Scientist: The starting design is a 63-residue minibinder against a DUF86 domain-containing protein from a Chloroflexota bacterium.

Target: MTRKRVYTDYLQDIAHYAEKAEQFVAGLDFEHFAANEEKTLAVTHALQIIGEAASHLPASLKQRYPDVSWVDIVGMRNLIVHGYYLVDLEVVWKTVQIDLPPLREVVAKMQRDLEQSDTDA

Starting design: MISDEEALELARKLLERAIEVKGGPPYTEDQVHYIVLQARRLAELRGKTVEEIFEELEERVLA

Modelled complex:
Amino acid sequence: MTRKRVYTDYLQDIAHYAEKAEQFVAGLDFEHFAANEEKTLAVTHALQIIGEAASHLPASLKQRYPDVSWVDIVGMRNLIVHGYYLVDLEVVWKTVQIDLPPLREVVAKMQRDLEQSDTDA
Amino acid sequence: MISDEEALELARKLLERAIEVKGGPPYTEDQVHYIVLQARRLAELRGKTVEEIFEELEERVLA
Repeated sequence: MTRKRVYTDYLQDIAHYAEKAEQFVAGLDFEHFAANEEKTLAVTHALQIIGEAASHLPASLKQRYPDVSWVDIVGMRNLIVHGYYLVDLEVVWKTVQIDLPPLREVVAKMQRDLEQSDTDA
Repeated sequence: MISDEEALELARKLLERAIEVKGGPPYTEDQVHYIVLQARRLAELRGKTVEEIFEELEERVLA
């Protein structure tokens, strides 16, 4: 398995779960989001998957896309399991509203850049 | 205002206290860094100091 093919899978996971997280909160305000345990669990799970996938990307790749705070994104993998009472849903909410849309745009660019590199003879 | 090292130490103390009071597995350094990032974000969102945010988080642990 080539390194490029592995990174493509991680980028696909980030893109897919970022889209899902945005869909789960669409049309809600924070109060209604925080009151809905199915959505808070689904969004938090999506963010953990995004963070785990981002942790597998090499630092040299991430440094080429500095508009994303990769430290914050990778950190999302720690949202629930070891501190249920320490997870703050306001931070989860703001992450989806503020951080995920530009992340999706950057990931789409990363995917295109990798495809272009793959087509070189 | 609080340095990164001071914030990391507050996060370690919080996680140690949480495990002592509530149980759970040992914390990781990734969790320490994430707690600091969360605290700085909450401080900005709520117009508080990072120290005030850690006090609030500790109250959740003790509740």

How does it sit?

Colleague: All the structures and binding outcomes here are computed predictions, not measurements. The binder's second helix lies along the target, with Tyr34 against target Gly75, Asn78 and Leu79, and Arg41 and Arg46 pairing with acidic side chains. Its first helix covers target Tyr85 and Leu86, and its third reaches target Leu86 and Asp88.

Scientist: What does Ile19→Val do in the binder's first helix?

Colleague: Predicted binding is much stronger, and this candidate becomes the running best. Neither side chain steadily touches the target, so the effect seems indirect. Binder Asp30 trades a salt bridge to target Arg77 for contact with Val74 and Gly75 and a hydrogen bond to Asn78, while binder Arg41 loses target Val91 and Thr95. The smaller valine may let the helices settle differently.

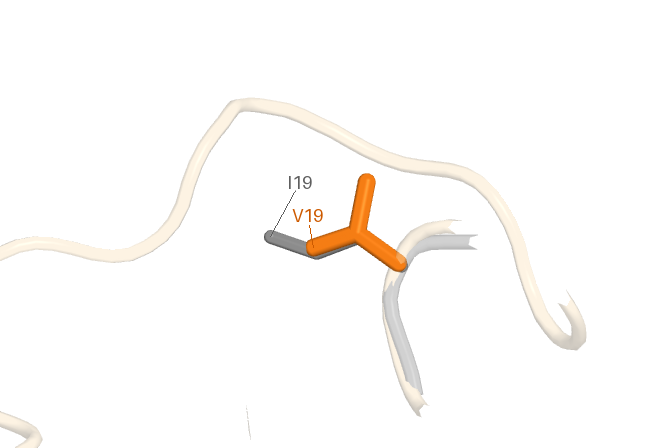
Ile19→Val, with the old binder laid onto the new pose, the old side chain gray and the new orange; target residues, otherwise blue, are too distant to draw. Here and below, any dashes link polar atoms that lie close in one sampled model; some don't hold up in repeat predictions, and the text doesn't count them.

Scientist: And Leu14→Phe, in the same helix?

Colleague: That makes predicted binding much weaker. Phenylalanine still meets target Leu86, but binder Ala18, Ile35 and Arg60 lose contacts with target Tyr85, Leu79 and Val87, respectively. The larger ring probably pushes its neighbours out of position.

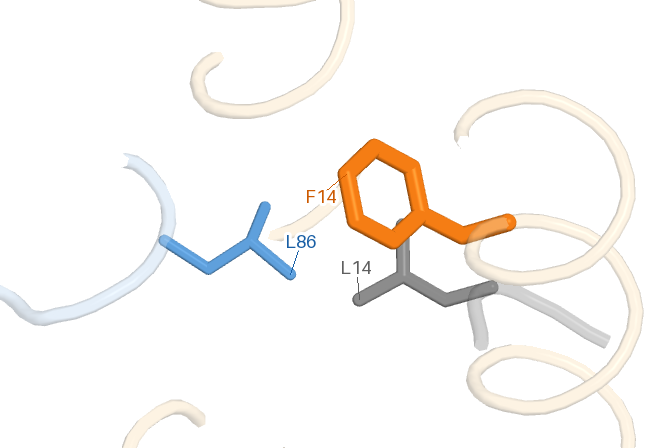
Leu14→Phe beside target Leu86.

Scientist: What about Arg41→Thr in the second helix?

Colleague: Predicted binding is far weaker. Arginine forms a salt bridge with target Asp99, which short, neutral threonine cannot replace. That may be the cause, but this candidate has no reliable placement, so its contacts are unknown.

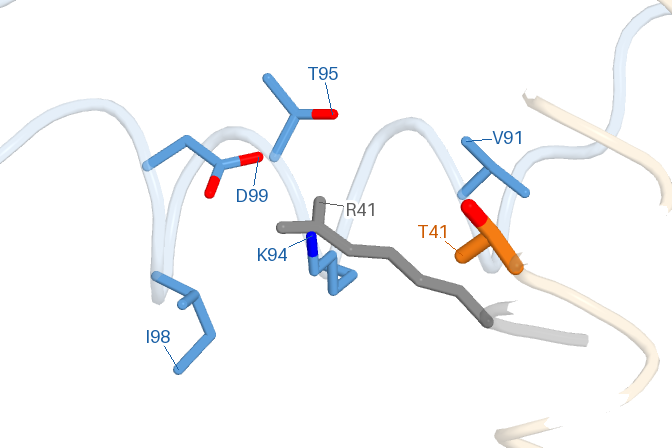
Arg41→Thr with target Val91, Lys94, Thr95, Ile98 and Asp99.

Scientist: Next door, how does Leu42→Gln fare?

Colleague: Predicted binding is about the same, so leucine stays. It rests against target Asp88 and Val91, whereas glutamine gives up Val91 and adds a hydrogen bond to Asp88. Binder Arg41 picks up Val91, so the changes may balance.

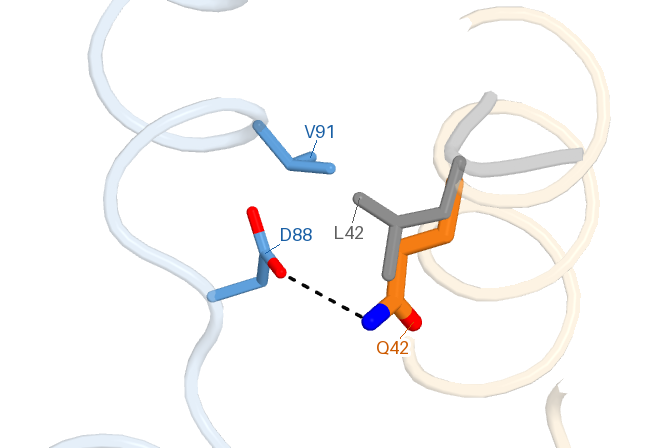
Leu42→Gln with target Asp88 and Val91.

Scientist: Suppose Lys22→Ala in the first helix comes with Asp30→Asn and Gln31→Arg in the second?

Colleague: Together they give much weaker predicted binding. In the running best, Lys22 touches target Tyr85, and Asp30 and Gln31 both hydrogen-bond to target Asn78. The candidate cannot be positioned with confidence, and no single substitution can be blamed.

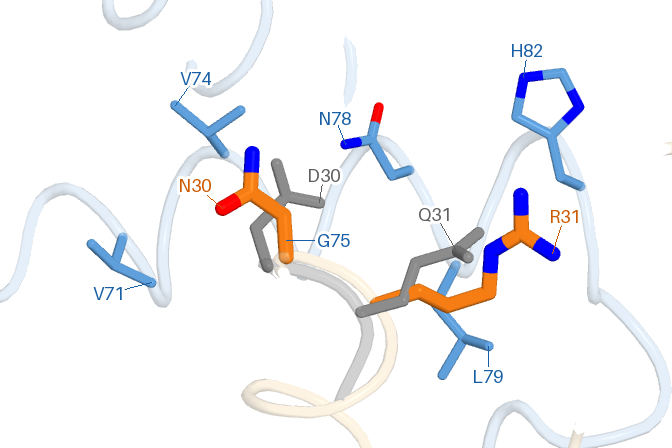
Gln31→Arg and Asp30→Asn with target Val71, Val74, Gly75, Asn78, Leu79 and His82.

Scientist: What happens with Pro25→Ala, in the loop between those helices?

Colleague: It is predicted to bind much more weakly. Proline's packing against target His82 gives way to a hydrogen bond from the binder's backbone. Although binder Arg41 gains target Val91, binder Leu14 loses target Leu86, and binder Asp30 loses target Val74 and Gly75. Side-chain contact with His82 may help seat the binder.

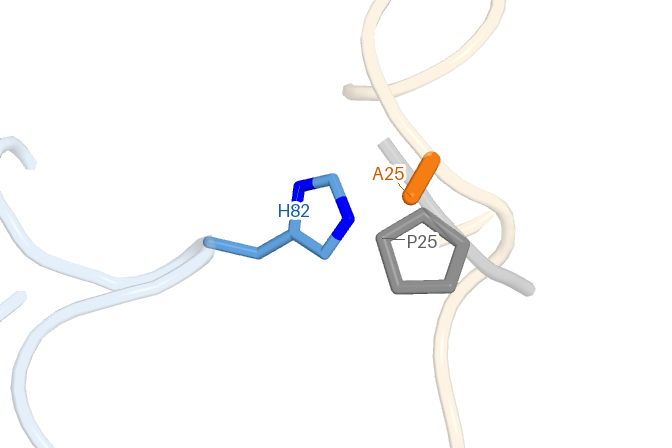
Pro25→Ala beside target His82.

Scientist: And Gln31→Met, early in the second helix?

Colleague: Predicted binding is stronger, making this the running best, with Val19 retained. Glutamine touches target Asn78 and hydrogen-bonds to its backbone. Methionine drops that bond but lies against both Asn78 and Leu79, suggesting that a flexible, nonpolar chain suits the patch around the target's leucine.

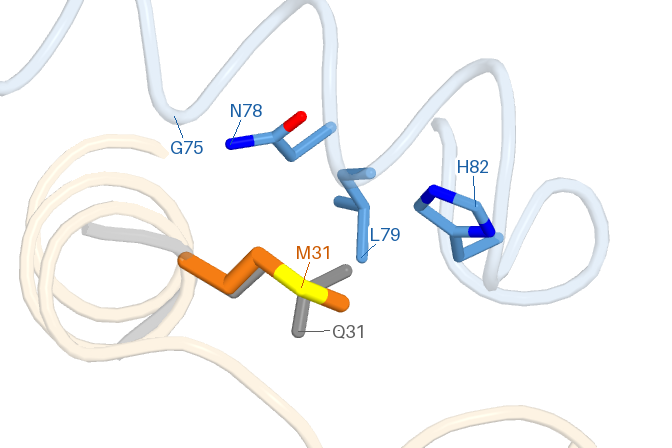
Gln31→Met with target Gly75, Asn78, Leu79 and His82.

Scientist: Beside it, what does Asp30→Ala do?

Colleague: It weakens predicted binding. Aspartate touches target Val71, Val74 and Gly75 and hydrogen-bonds to Asn78, while alanine keeps only Val74. Binder Thr28 forms its own bond to Asn78, apparently without making up the loss.

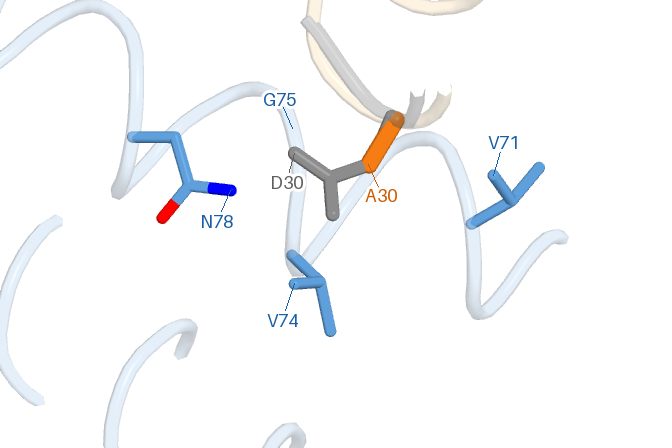
Asp30→Ala with target Val71, Val74, Gly75 and Asn78.

Scientist: How about Val61→Gln in the third helix?

Colleague: Much weaker binding is predicted. Glutamine keeps valine's contact with target Leu86 and adds Tyr85, but binder Leu57 comes away from Leu86. A polar amide may disturb the nonpolar cluster there.

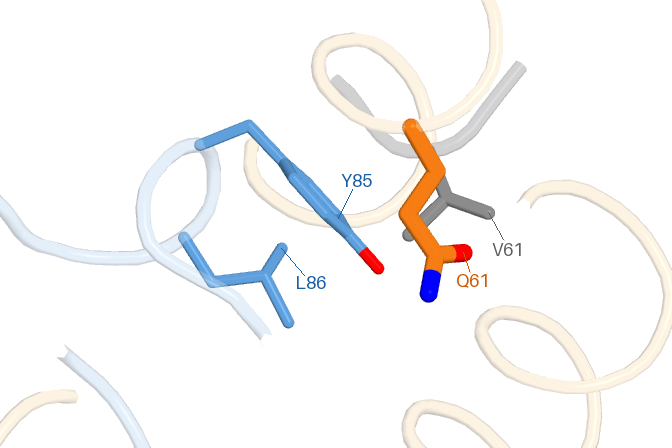
Val61→Gln with target Tyr85 and Leu86.

Scientist: Back in the first helix, what about Lys22→Phe?

Colleague: Predicted binding comes out far weaker. Both residues lean on target Tyr85, but with phenylalanine, binder Pro25 loses target His82. The rigid ring may displace the adjoining loop where a flexible lysine does not.

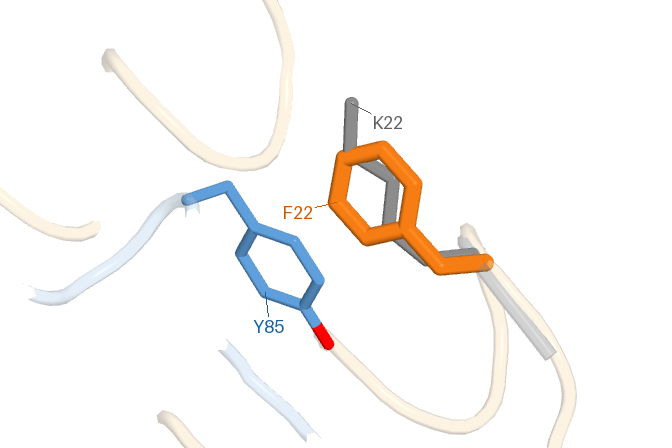
Lys22→Phe beside target Tyr85.

Scientist: What if Asp30→Asn, Arg41→Tyr and Arg46→Asn are combined along the second helix?

Colleague: The combination greatly weakens predicted binding. Asn30 keeps target Val71 and Val74 but loses Gly75 and the Asn78 bond. Tyr41 touches target Val91 and Lys94 instead of pairing with Asp99, and Asn46 only grazes target Glu90, where arginine bridges both Asp88 and Glu90. Binder Leu45 also loses target Lys94. Lost charge pairing is a plausible cause, though the effects cannot be separated.

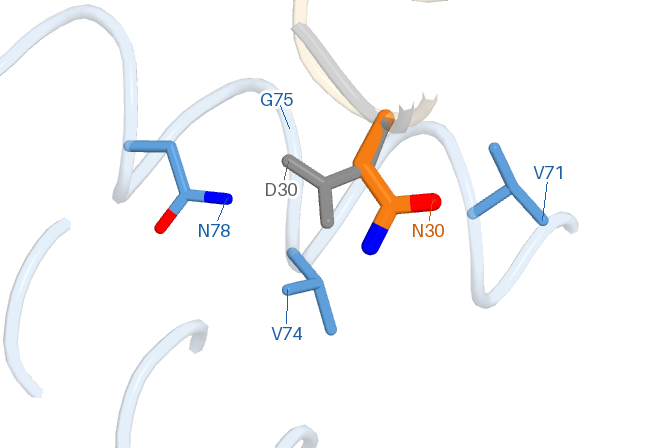
Asp30→Asn with target Val71, Val74, Gly75 and Asn78.

Scientist: And Asp30→Ile alone?

Colleague: Predicted binding is much weaker. Isoleucine touches the same target residues as aspartate but cannot hydrogen-bond to Asn78. Binder Met31 shifts from target Leu79 to His82, and binder His33 loses target Val71. Together with the alanine result, this suggests that the hydrogen bond from position 30 matters.

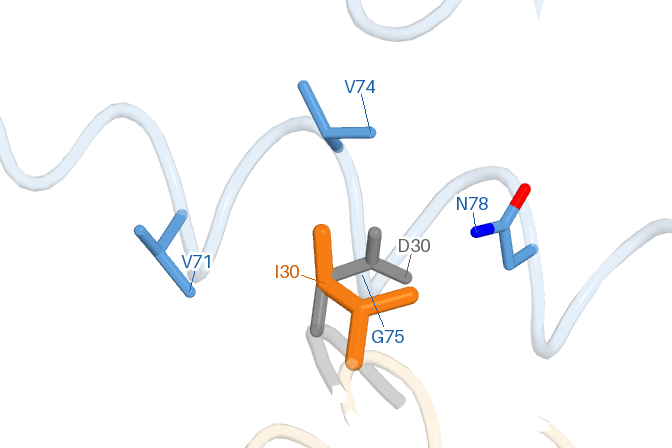
Asp30→Ile with target Val71, Val74, Gly75 and Asn78.

Scientist: What comes of Ile35→Met and Leu37→Phe in the second helix, with Leu57→Phe in the third?

Colleague: They strengthen predicted binding, and all three join the running best. Each keeps its target partners: Leu79 and Leu86 for Met35, Asp72 for Phe37, and Leu86 for Phe57. Binder Arg41 also gains target Val91. Longer or larger nonpolar side chains may fill the interface more closely, but the credit belongs to the set.

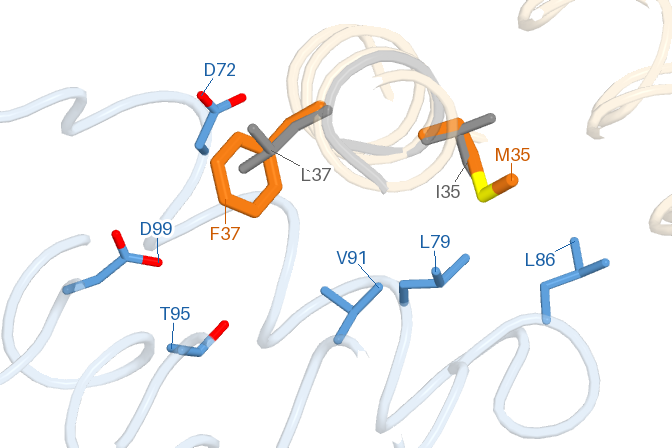
Ile35→Met and Leu37→Phe with target Asp72, Leu79, Leu86, Val91, Thr95 and Asp99.

Scientist: And Ala18→Val in the first helix, with Phe37→Trp and Arg41→Lys in the second?

Colleague: For that candidate, predicted binding is far weaker. Val18 still touches target Tyr85, and Trp37 adds target Val91 and Asp99 to Asp72. Lys41 keeps target Val91 but lacks the Asp99 salt bridge, and binder Arg60 loses its bond to the backbone of target Val87. Arginine's reach may matter, though added bulk at the other two positions could also be responsible.

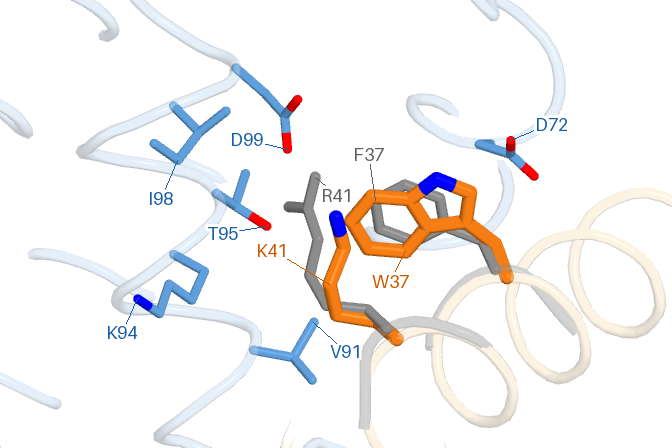
Phe37→Trp and Arg41→Lys with target Asp72, Val91, Lys94, Thr95, Ile98 and Asp99.

Scientist: How does Tyr34→Met fare in the second helix?

Colleague: Predicted binding is essentially unchanged, and tyrosine stays. Both cover target Asp72, Gly75, Met76 and Leu79, so coverage seems to matter more than the ring. Nearby gains and losses may cancel, as when binder Phe37 picks up target Val91 and binder Arg41 releases it.

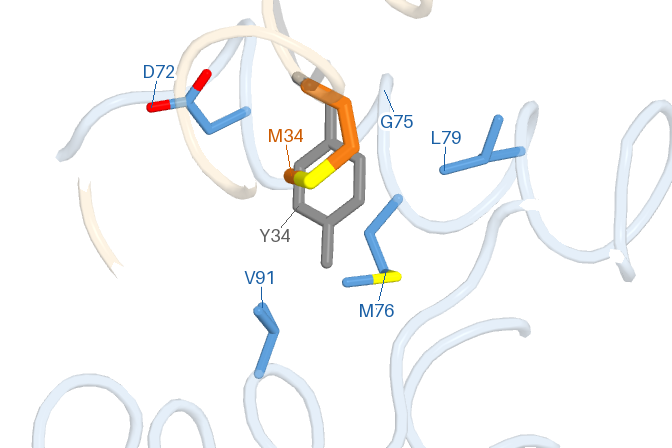
Tyr34→Met with target Asp72, Gly75, Met76, Leu79 and Val91.

Scientist: What about Pro25→Lys in the loop?

Colleague: It leaves predicted binding about level, so proline remains. Lysine preserves the packing against target His82 that alanine loses, which suggests that this contact counts for more than proline's rigidity.

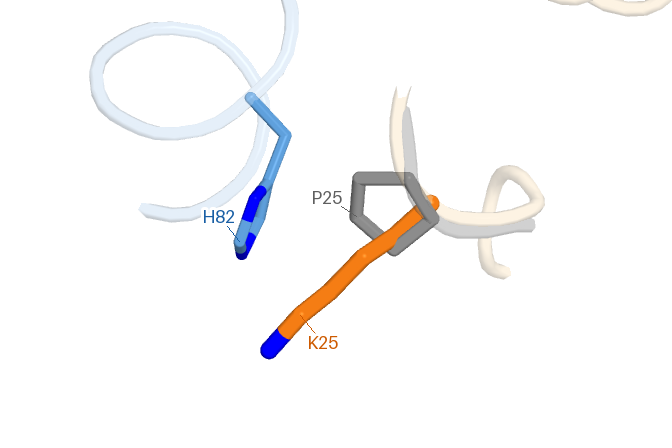
Pro25→Lys beside target His82.

Scientist: And Leu42→Phe in the second helix?

Colleague: Predicted binding becomes much weaker. Phenylalanine keeps leucine's contacts with target Asp88 and Val91, but binder Arg46 loses its salt bridge to Asp88. Since glutamine is tolerated here, the ring's bulk is the likely problem.

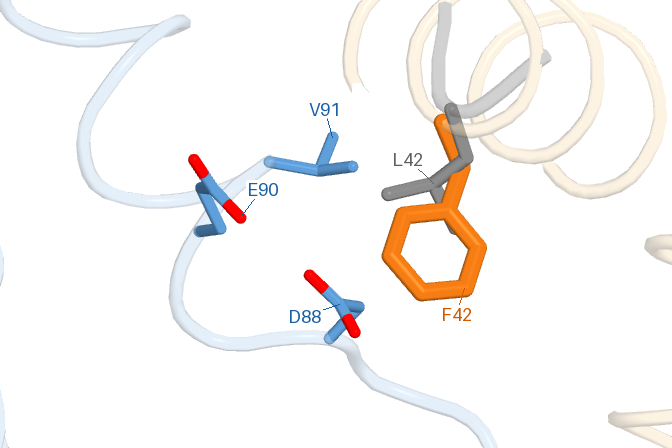
Leu42→Phe with target Asp88, Glu90 and Val91.

Scientist: Which design is best overall?

Colleague: The one carrying Ile19→Val, Gln31→Met, Ile35→Met, Leu37→Phe and Leu57→Phe. Its predicted binding is much stronger than the starting design's, and its interface is modelled with confidence.

Final design: MISDEEALELARKLLERAVEVKGGPPYTEDMVHYMVFQARRLAELRGKTVEEIFEEFEERVLA

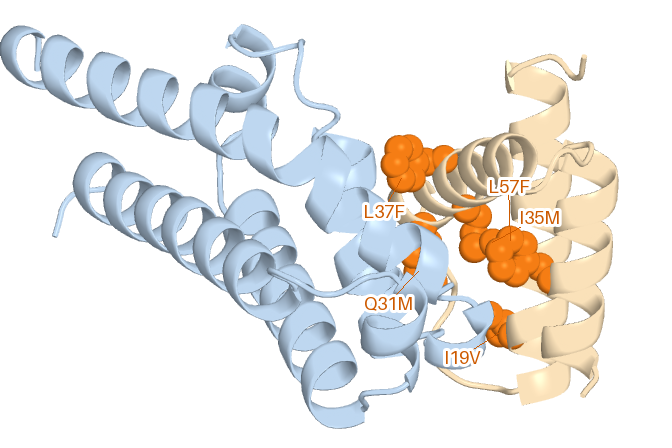
The whole final complex, with the target pale blue, the binder pale orange and side chains that differ from the start as orange spheres.

Scientist: So what does this target want from a binder?

Colleague: The predictions favor nonpolar packing around target Leu79 and Leu86, supplied by binder Leu14, Met31, Met35, Phe57, Val61 and either tyrosine or methionine at 34. Alongside, binder Ala18 and Lys22 cover target Tyr85, and proline or lysine at 25 meets target His82. Away from the interface, they prefer valine to isoleucine at binder position 19.

They also favor polar anchors: binder Asp30 bonding to target Asn78, binder Arg41 pairing with target Asp99, and binder Arg46 with target Asp88 and Glu90. Binder Gln38 and Arg60 hydrogen-bond to the target's backbone around Val87, though no substitution tests them.

On the binder, the predictions argue against phenylalanine at 14, 22 or 42, alanine at 25, alanine or isoleucine at 30, threonine at 41 and glutamine at 61. Several of these keep their own target partners while costing another residue its contact, so the favored side chain is one that fills its place and leaves the surrounding contacts intact.